Q: The target is an Asp23/Gls24 family envelope stress response protein from Pseudarthrobacter.

Target sequence: MTEALVPQPGRTQVPAGLAAQLQEAVLAVDGVSATYPARPLRQVMAAVAKEPVPHIDVVPSDDGLRVTARIGVAADNGPDVARSVAGAIRSHLAPQPVQVHVVIVTMAPSGNG

Starting antibody Fv: VH: DVQLQESGPGLVKPSQSLSLTCSVTGYSITSGGDWNWIRQFPGNKLEWMGYINFQGITLYNPSLKNRVSITRDTSKNQFFLKLNSVTAEDTARYYCTRAEEGSVYWGQGTLVTVSA VL: DIVMTQSQKFMSTSVGDRVSITCKASQNVLTFLAWYQQKPGQSPKLLIYSATRRHTGVPDRFTGSGSGTDFTLTINNMKSEDLADYFCQQFFSSPRTFGAGTKLELK

Here is the predicted structure of the unmutated complex.
Amino acid sequence: MTEALVPQPGRTQVPAGLAAQLQEAVLAVDGVSATYPARPLRQVMAAVAKEPVPHIDVVPSDDGLRVTARIGVAADNGPDVARSVAGAIRSHLAPQPVQVHVVIVTMAPSGNG
Amino acid sequence: DVQLQESGPGLVKPSQSLSLTCSVTGYSITSGGDWNWIRQFPGNKLEWMGYINFQGITLYNPSLKNRVSITRDTSKNQFFLKLNSVTAEDTARYYCTRAEEGSVYWGQGTLVTVSA
Amino acid sequence: DIVMTQSQKFMSTSVGDRVSITCKASQNVLTFLAWYQQKPGQSPKLLIYSATRRHTGVPDRFTGSGSGTDFTLTINNMKSEDLADYFCQQFFSSPRTFGAGTKLELK
């Protein structure tokens, strides 16, 4: 689905403060080396508007909230790190029901933080 | 069934630290959720103090100005509150809670009085 | 900090009545709003989470509504066992904050 700035503005009613707090929580998880900006279109829009690009994408959904985090992993078990990231996001938002998607963008062996 | 029970000294002198333990049964503190400390002042005002989550990540209320520390002992299934440099204004009933999707459970609370 | 305002500190009501308790957030909190019931001498209990969802075991006479900044807890068919303090809490942003409470009294 192509961007739809006018007909369906993304539910950006989520204040930047929440996304920033979630990013901090994600970065604090063992094995996470970095977070990455959400979609390429959002990166272009933020650059044009001279605004920070949100790394944690938070979008209302039919049944609650959908959160997407794109992470770099410095650990031997990327899936375990991804599960921990999802748990940290759910902890931060509890008791709100949320759908969490974690995407591993980069991966490196353990032994570096 | 998750049960949370607070314990610790009920009387603390000003300028000292208060230390409380939350003992958890029926659920492992490493299995999920966030494990909070919340206090209720005389007059019923509630203040969230912070949490330690199931992974050991902490988050604190900035109003406590780094006086607060929350830790855990996973082998005993307990988590702890330490509040430094207390004054009479820290007199409150202290609760530990578990928050998880769709669920928040509270302990019974323990009264802590700060008095000379 | 997001300030949660419960403008009514006390409310008098009768058994069988419909009672509405309001809570206003100083910023948009979406539906990240919980309601708690606290009876005298007891710890708070979760009634409603996500603004409208009843916690397990909560009678269906308790209904939550609203989103954004304006929220309401409604008790239909008020019962004497519903005499309590009621608090709202936002968990949208840290620090999580509570309203000052509304005490429900029987008249």
């Amino acid at each position: 689905m192509t961007e739809a700035l006018v007909p369906q503005p993304g539910r950006t009613q989520v204040p930047a403060g929440l996304a920033a707090q979630l990013q901090e929580a994600v970065l604090a998880v063992d094995g996470v080396s970095a977070t990455y900006p959400a979609r390429p279109l959002r990166q272009v829009m933020a650059a044009v508007a001279k605004e920070p690009v949100p790394h944690i994408d938070v979008v209302p959904s039919d049944d609650g909230l959908r959160v997407t985090a794109r992470i770099g992993v410095a650990a031997d078990n990327g899936p375990d790190v991804a599960r921990s990231v999802a748990g940290a996001i759910r902890s931060h938002l509890a008791p709100q029901p949320v759908q969490v998607h974690v995407v591993i963008v980069t991966m490196a062996p353990s032994g570096n933080g | 069934d998750v049960q949370l029970q607070e314990s610790g000294p009920g009387l603390v002198k000003p300028s000292q630290s208060l230390s409380l333990t939350c003992s958890v049964t029926g659920y492992s503190i490493t299995s999920g959720g966030d494990w909070n400390w919340i206090r209720q002042f005389p007059g019923n005002k509630l203040e969230w103090m912070g949490y330690i989550n199931f992974q050991g990540i902490t988050l604190y209320n900035p109003s406590l100005k780094n006086r607060v520390s929350i830790t855990r002992d996973t082998s005993k299934n307990q988590f702890f509150l330490k509040l430094n440099s207390v004054t009479a204004e820290d007199t409150a009933r202290y609760y530990c809670t578990r928050a998880e999707e769709g669920s928040v459970y509270w302990g019974q609370g323990t009264l802590v009085t700060v008095s000379a | 900090d997001i300030v949660m305002t419960q403008s009514q500190k006390f409310m008098s009501t009768s058994v069988g009545d419909r009672v509405s308790i309001t809570c206003k957030a100083s910023q948009n909190v979406l539906t990240f709003l919980a309601w708690y019931q606290q009876k005298p001498g007891q710890s708070p209990k979760l009634l409603i989470y996500s603004a409208t969802r009843r916690h397990t075991g909560v009678p269906d006479r308790f209904t939550g509504s609203g989103s954004g900044t304006d929220f309401t807890l409604t008790i239909n068919n008020m019962k004497s066992e519903d005499l309590a303090d009621y608090f709202c809490q936002q968990f949208f942003s840290s620090p999580r904050t509570f309203g000052a409470g509304t005490k429900l009294e029987l008249k």

A: Every structure and outcome here is a computed prediction, with no laboratory measurement behind it.

Q: With heavy (H:) and light (L:) chains each numbered sequentially, and target residues unprefixed, what does L:tyrosine 49 to tryptophan do?

A: It is predicted to be harmful. This framework tyrosine rests against Pro95 and Pro97, and aromatic rings generally suit proline. The mutant cannot be placed reliably on the target, so its contacts are unknown, but the larger ring may not fit.

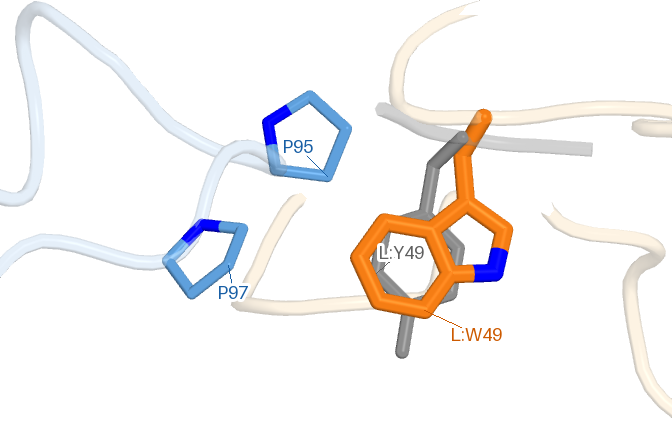
L:tyrosine 49 to tryptophan beside Pro95 and Pro97, with the old side chain gray, the new one orange and target residues blue. Each close-up shows one of several predicted models, with close polar atoms joined by dashes; the description keeps to bonds found in a majority of the models.

Q: What about H:phenylalanine 54 to tyrosine, in CDR-H2?

A: That gives a poorer predicted binder. H:Phe54 lies against Gly87, where the absence of a side chain lets a ring approach the helix. The mutant's placement is uncertain, so crowding by the added hydroxyl is only a guess.

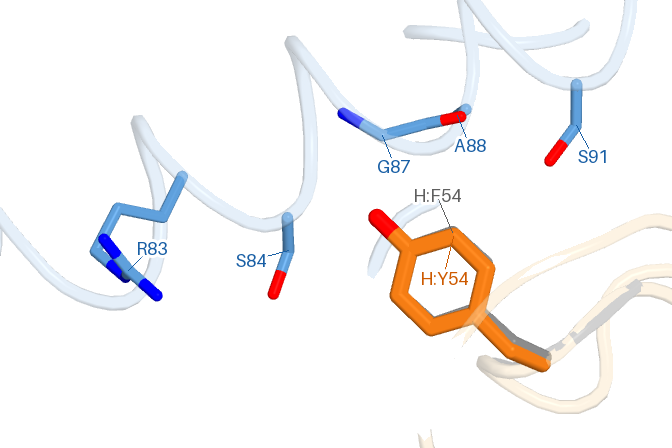
H:phenylalanine 54 to tyrosine, overlaid on the earlier design's pose, near Ser84, Gly87, Ala88 and Ser91.

Q: And L:phenylalanine 91 to tyrosine, in CDR-L3?

A: The mutation is predicted to be helpful, and this mutant becomes the incumbent. The ring still covers Ala94, Pro95 and Gln96, and now adds a hydrogen bond to Gln96, as does L:Thr31. The hydroxyl probably suits this loop because it meets a polar partner without sacrificing ring contact.

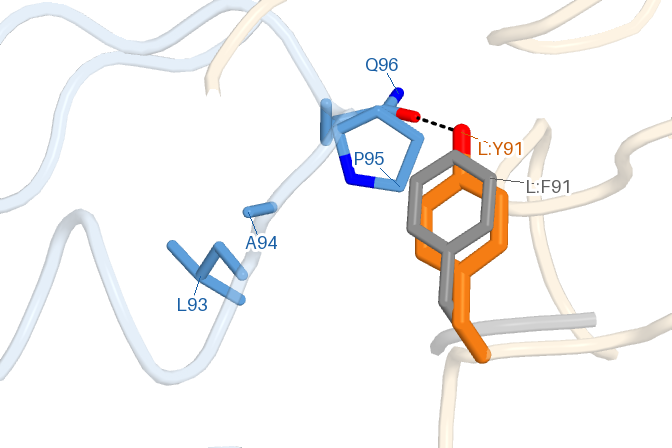
L:phenylalanine 91 to tyrosine beside Ala94, Pro95 and Gln96.

Q: How does H:serine 103 to threonine fare in CDR-H3?

A: It is predicted to be harmless, and the incumbent stays. Both residues only graze Pro95, so the extra methyl seems to have little to engage.

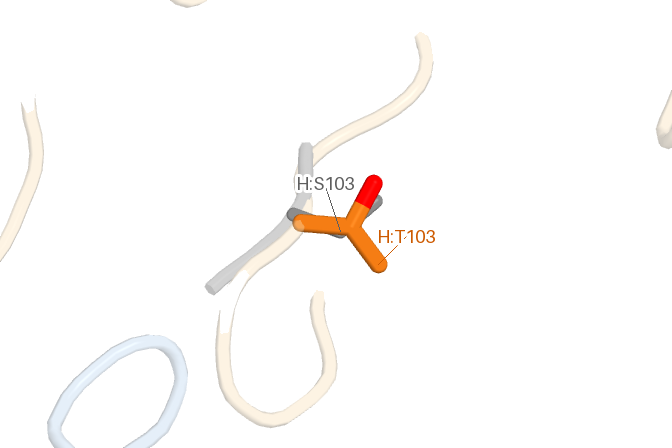
H:serine 103 to threonine, with no target residue near enough to draw.

Q: What happens with L:arginine 53 to lysine, in CDR-L2?

A: Predicted binding is about level, so arginine remains. Lysine keeps the contact with Pro97 but loses the hydrogen bond to the Asp63 backbone. Elsewhere H:Tyr51 gains one to His92, which may compensate.

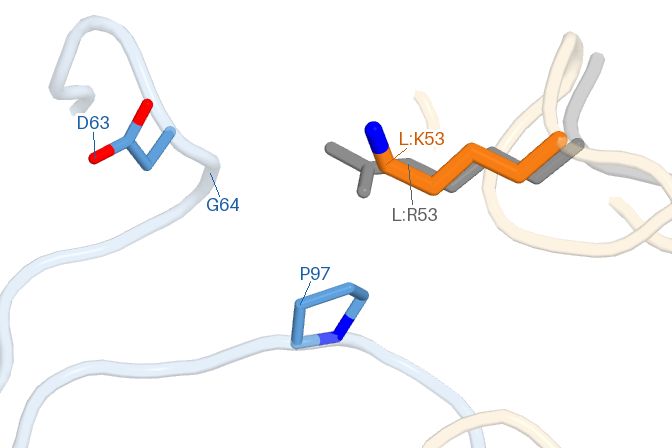
L:arginine 53 to lysine near Asp63, Gly64 and Pro97.

Q: And H:tyrosine 51 to glutamate, in CDR-H2?

A: The predicted effect is neutral, and it is not kept. Tyrosine brushes Ser91 and His92, while glutamate makes no consistent contact. H:Asn53 also loses its hold on Ser91, and L:Arg53 settles against Asp63. These shifts do not clearly explain the even result.

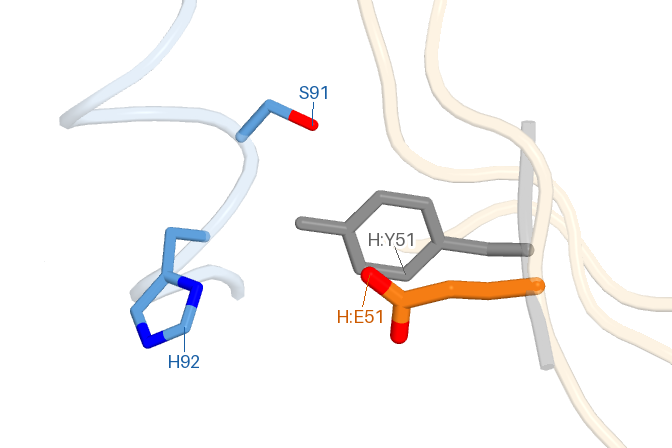
H:tyrosine 51 to glutamate near Ser91 and His92.

Q: What does H:asparagine 53 to phenylalanine do in that loop?

A: This mutant is a poorer predicted binder. The ring lies against Ala88 and Ser91 but cannot replace asparagine's hydrogen bond to Ser91, and H:Asp34 loses that serine too. New bonds from H:Gln55 to Ser84 and from L:Arg96 to the Ala94 backbone apparently fail to make up for it.

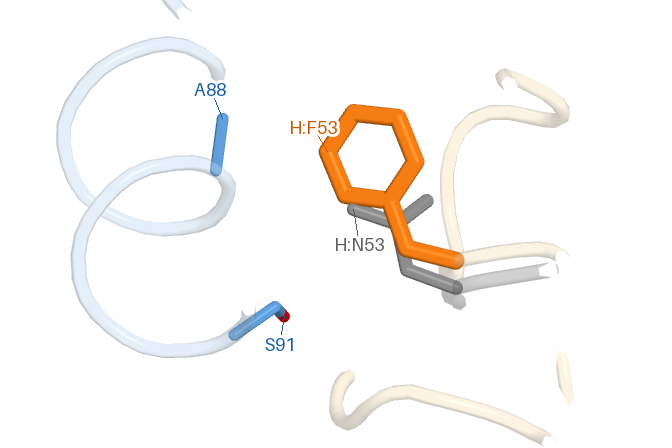
H:asparagine 53 to phenylalanine beside Ala88 and Ser91.

Q: And H:asparagine 53 to aspartate?

A: It is predicted to be harmful. Aspartate still touches Ser91, but neither it nor H:Asp34 hydrogen-bonds there, although L:Arg96 gains a bond to that serine's backbone. Since the shape is similar, the neutral amide and its ability to donate a hydrogen bond may be what matters.

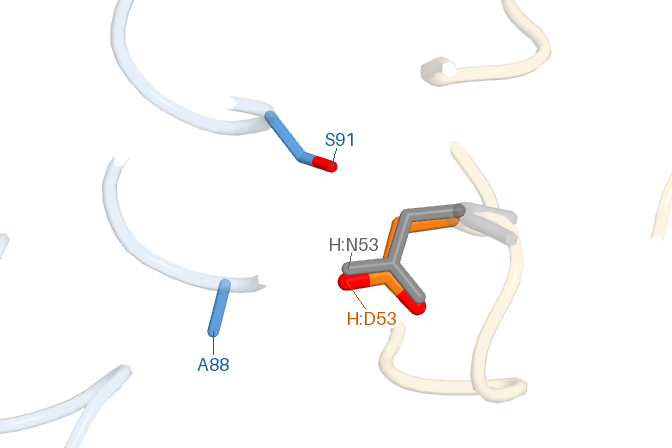
H:asparagine 53 to aspartate beside Ala88 and Ser91.

Q: What about L:serine 93 to aspartate, in CDR-L3?

A: The prediction is essentially unchanged, so serine stays. A glancing contact with Gln21 becomes a hydrogen bond, which may gain little over bonding to water.

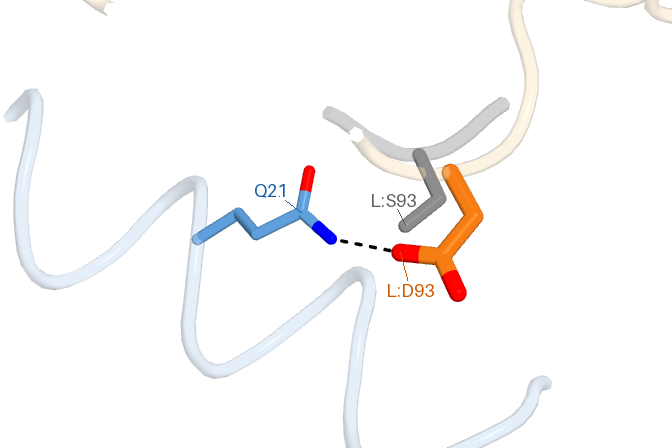
L:serine 93 to aspartate beside Gln21.

Q: How does H:asparagine 53 to threonine fare?

A: A poorer predicted binder results. Threonine hardly reaches Ser91 and the hydrogen bond disappears, while L:Arg96 picks up one to the Ala94 backbone. The side chain is polar but probably too short.

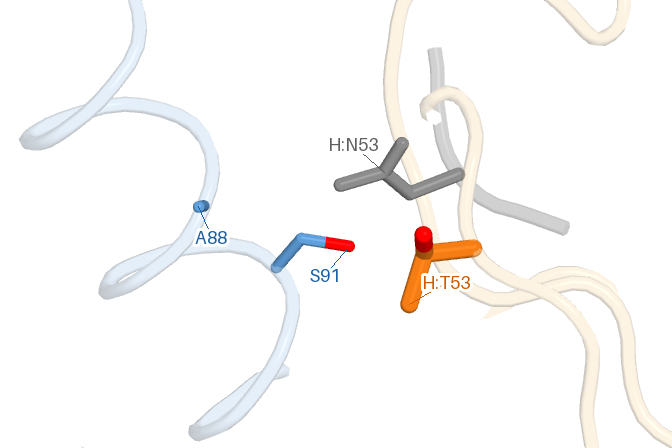
H:asparagine 53 to threonine near Ala88 and Ser91.

Q: And L:phenylalanine 32 to methionine, in CDR-L1?

A: This is a better predicted binder and takes over as the incumbent. Both side chains nestle against Leu65, Leu93 and Gln96, so the contacts do not explain the gain. Flexible methionine may fit this largely hydrophobic patch more comfortably than a rigid ring.

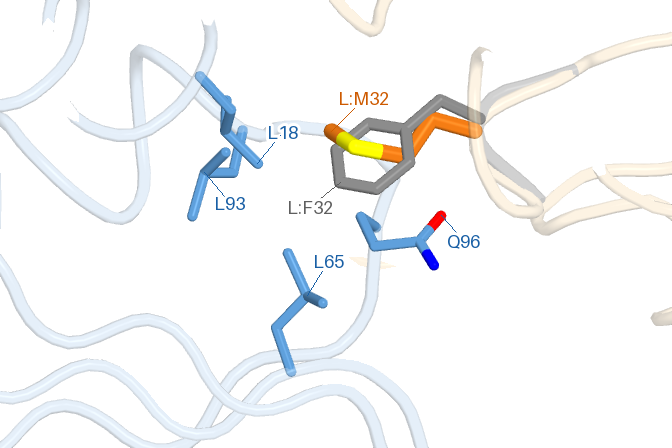
L:phenylalanine 32 to methionine among Leu18, Leu65, Leu93 and Gln96.

Q: What does H:asparagine 53 to tyrosine do?

A: The mutation is predicted to be harmful. Tyrosine reaches Ala25 and Ala88 and hydrogen-bonds to His92, while the H:Gly33 backbone bonds to Ser91. Yet position 53 again loses its own bond to Ser91, suggesting that new contacts substitute poorly for asparagine's fit.

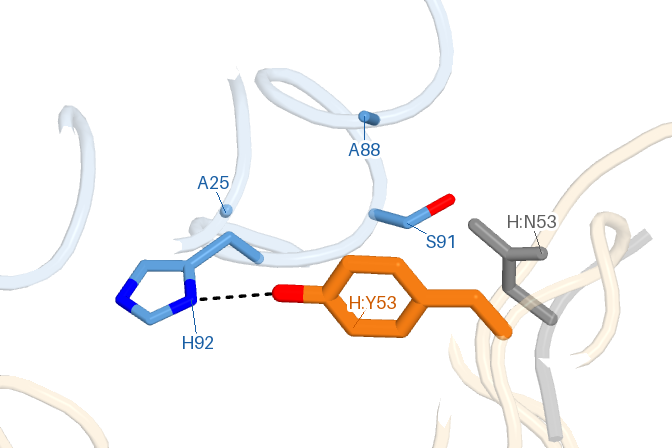
H:asparagine 53 to tyrosine among Ala25, Ala88, Ser91 and His92.

Q: What about L:serine 94 to lysine, in CDR-L3?

A: It is predicted to be harmless, leaving the incumbent in place. The binder's backbone bond to Gln21 survives, and lysine lies along Gln21 and His92, bonding to the histidine's side chain and backbone. Restraining a long, charged side chain may cost what those contacts earn.

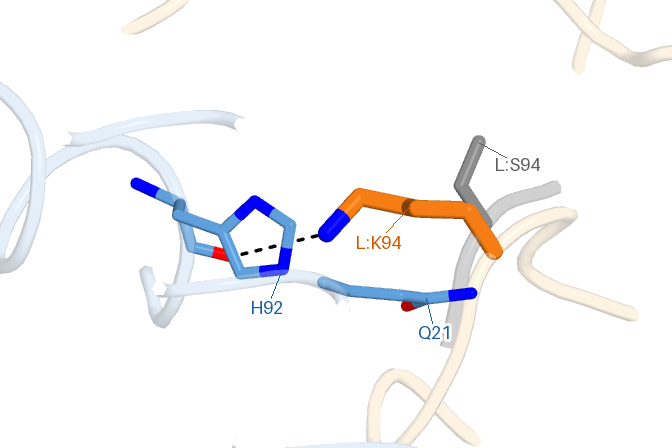
L:serine 94 to lysine beside Gln21 and His92.

Q: And H:leucine 59 to isoleucine, in CDR-H2?

A: Predicted binding hardly moves, so leucine stays. Both isomers just skim His92, which probably makes their branching unimportant. H:Tyr51 gains a hydrogen bond to His92 without evident benefit.

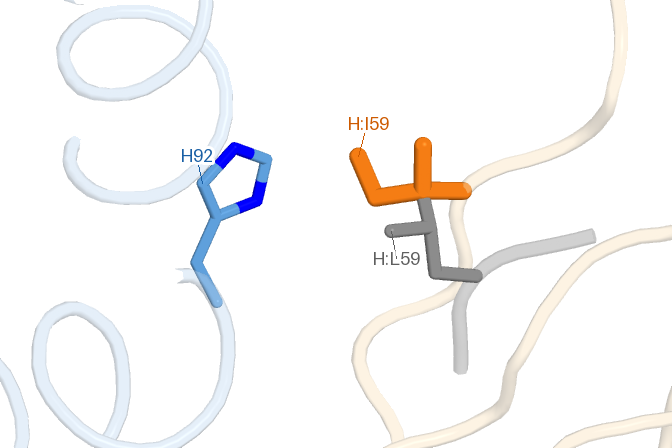
H:leucine 59 to isoleucine near His92.

Q: How does H:glutamate 101 to leucine fare in CDR-H3?

A: It is predicted to be neutral and is not adopted. Either residue leans on Pro97, so the charge seems dispensable in this incumbent. Meanwhile L:Leu30 shifts from Val14 to Pro60, H:Tyr51 bonds to His92, and L:Ser93 bonds to Gln21.

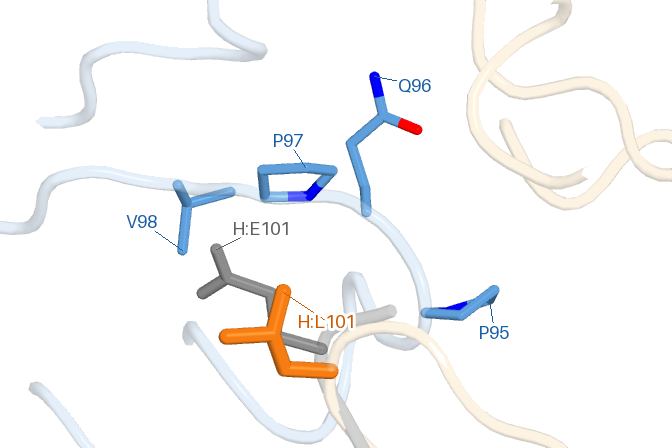
H:glutamate 101 to leucine near Pro95, Gln96, Pro97 and Val98.

Q: And L:serine 94 to glutamate?

A: This too is predicted to be harmless, and serine remains. The backbone bond to Gln21 goes, leaving faint contact with Gln21 and His92. With either charge tolerated, this position appears to contribute little.

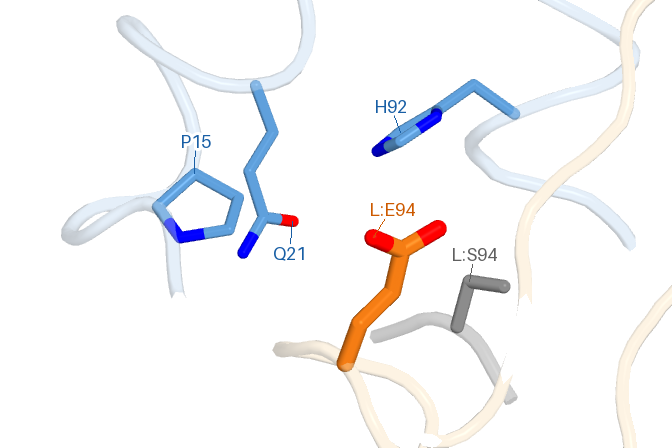
L:serine 94 to glutamate near Pro15, Gln21 and His92.

Q: What does H:aspartate 34 to serine do in CDR-H1?

A: It is predicted to be helpful, making this the new incumbent. Serine stays against Ser91 but hydrogen-bonds to its backbone, where aspartate bonded to its side chain. H:Tyr51 now touches and bonds to His92, and H:Ile57 meets Val29. A small neutral donor plausibly suits a backbone carbonyl and lets the neighboring loop settle closer.

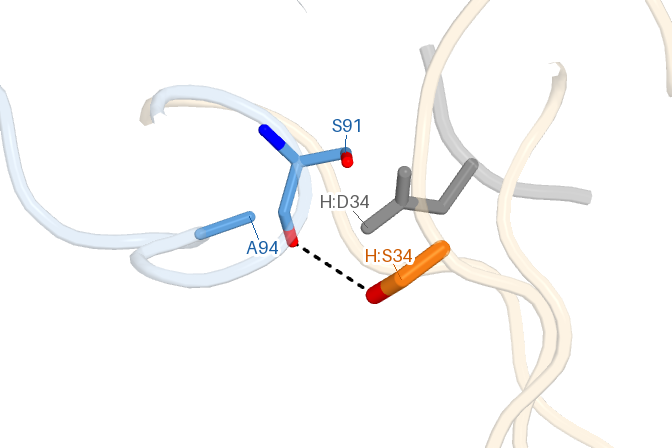
H:aspartate 34 to serine near Ser91 and Ala94.

Q: Which design is best overall?

A: That incumbent, which carries L:phenylalanine 91 to tyrosine, L:phenylalanine 32 to methionine and H:aspartate 34 to serine. It is a far better predicted binder than the start, with a confidently modelled interface.

Final sequence: VH: DVQLQESGPGLVKPSQSLSLTCSVTGYSITSGGSWNWIRQFPGNKLEWMGYINFQGITLYNPSLKNRVSITRDTSKNQFFLKLNSVTAEDTARYYCTRAEEGSVYWGQGTLVTVSA VL: DIVMTQSQKFMSTSVGDRVSITCKASQNVLTMLAWYQQKPGQSPKLLIYSATRRHTGVPDRFTGSGSGTDFTLTINNMKSEDLADYFCQQYFSSPRTFGAGTKLELK

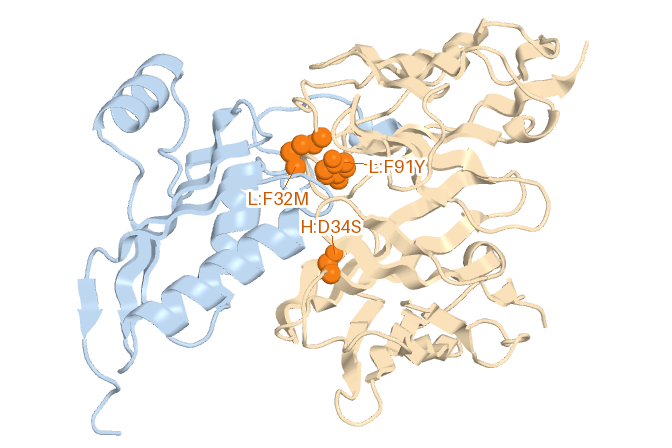
The whole final complex, with the target pale blue, the binder pale orange and side chains that differ from the start as orange spheres.

Q: What does this target want from a binder?

A: The predictions favor gripping the helix around Ser91 and the following loop from Pro95 to Pro97. At Ser91 they favor compact, neutral hydrogen-bonding residues, H:Ser34 and H:Asn53, with H:Phe54 against Gly87 and H:Tyr51 and L:Arg96 bonding to His92.

On the loop they favor L:Tyr49 against the prolines, a backbone bond from H:Gly102 to Pro95, and polar partners for Gln96 in L:Tyr91, L:Thr31 and L:Ser50. Beside Leu65, they prefer flexible, hydrophobic L:Met32 to phenylalanine.

They disfavor enlarging L:Tyr49 or H:Phe54, and replacing H:Asn53 with an aromatic, acidic or shorter residue. Extra hydrogen bonds from L:93 or L:94 bring no predicted gain, so a snug fit at Ser91 and Gln96 appears to matter more than simply adding contacts.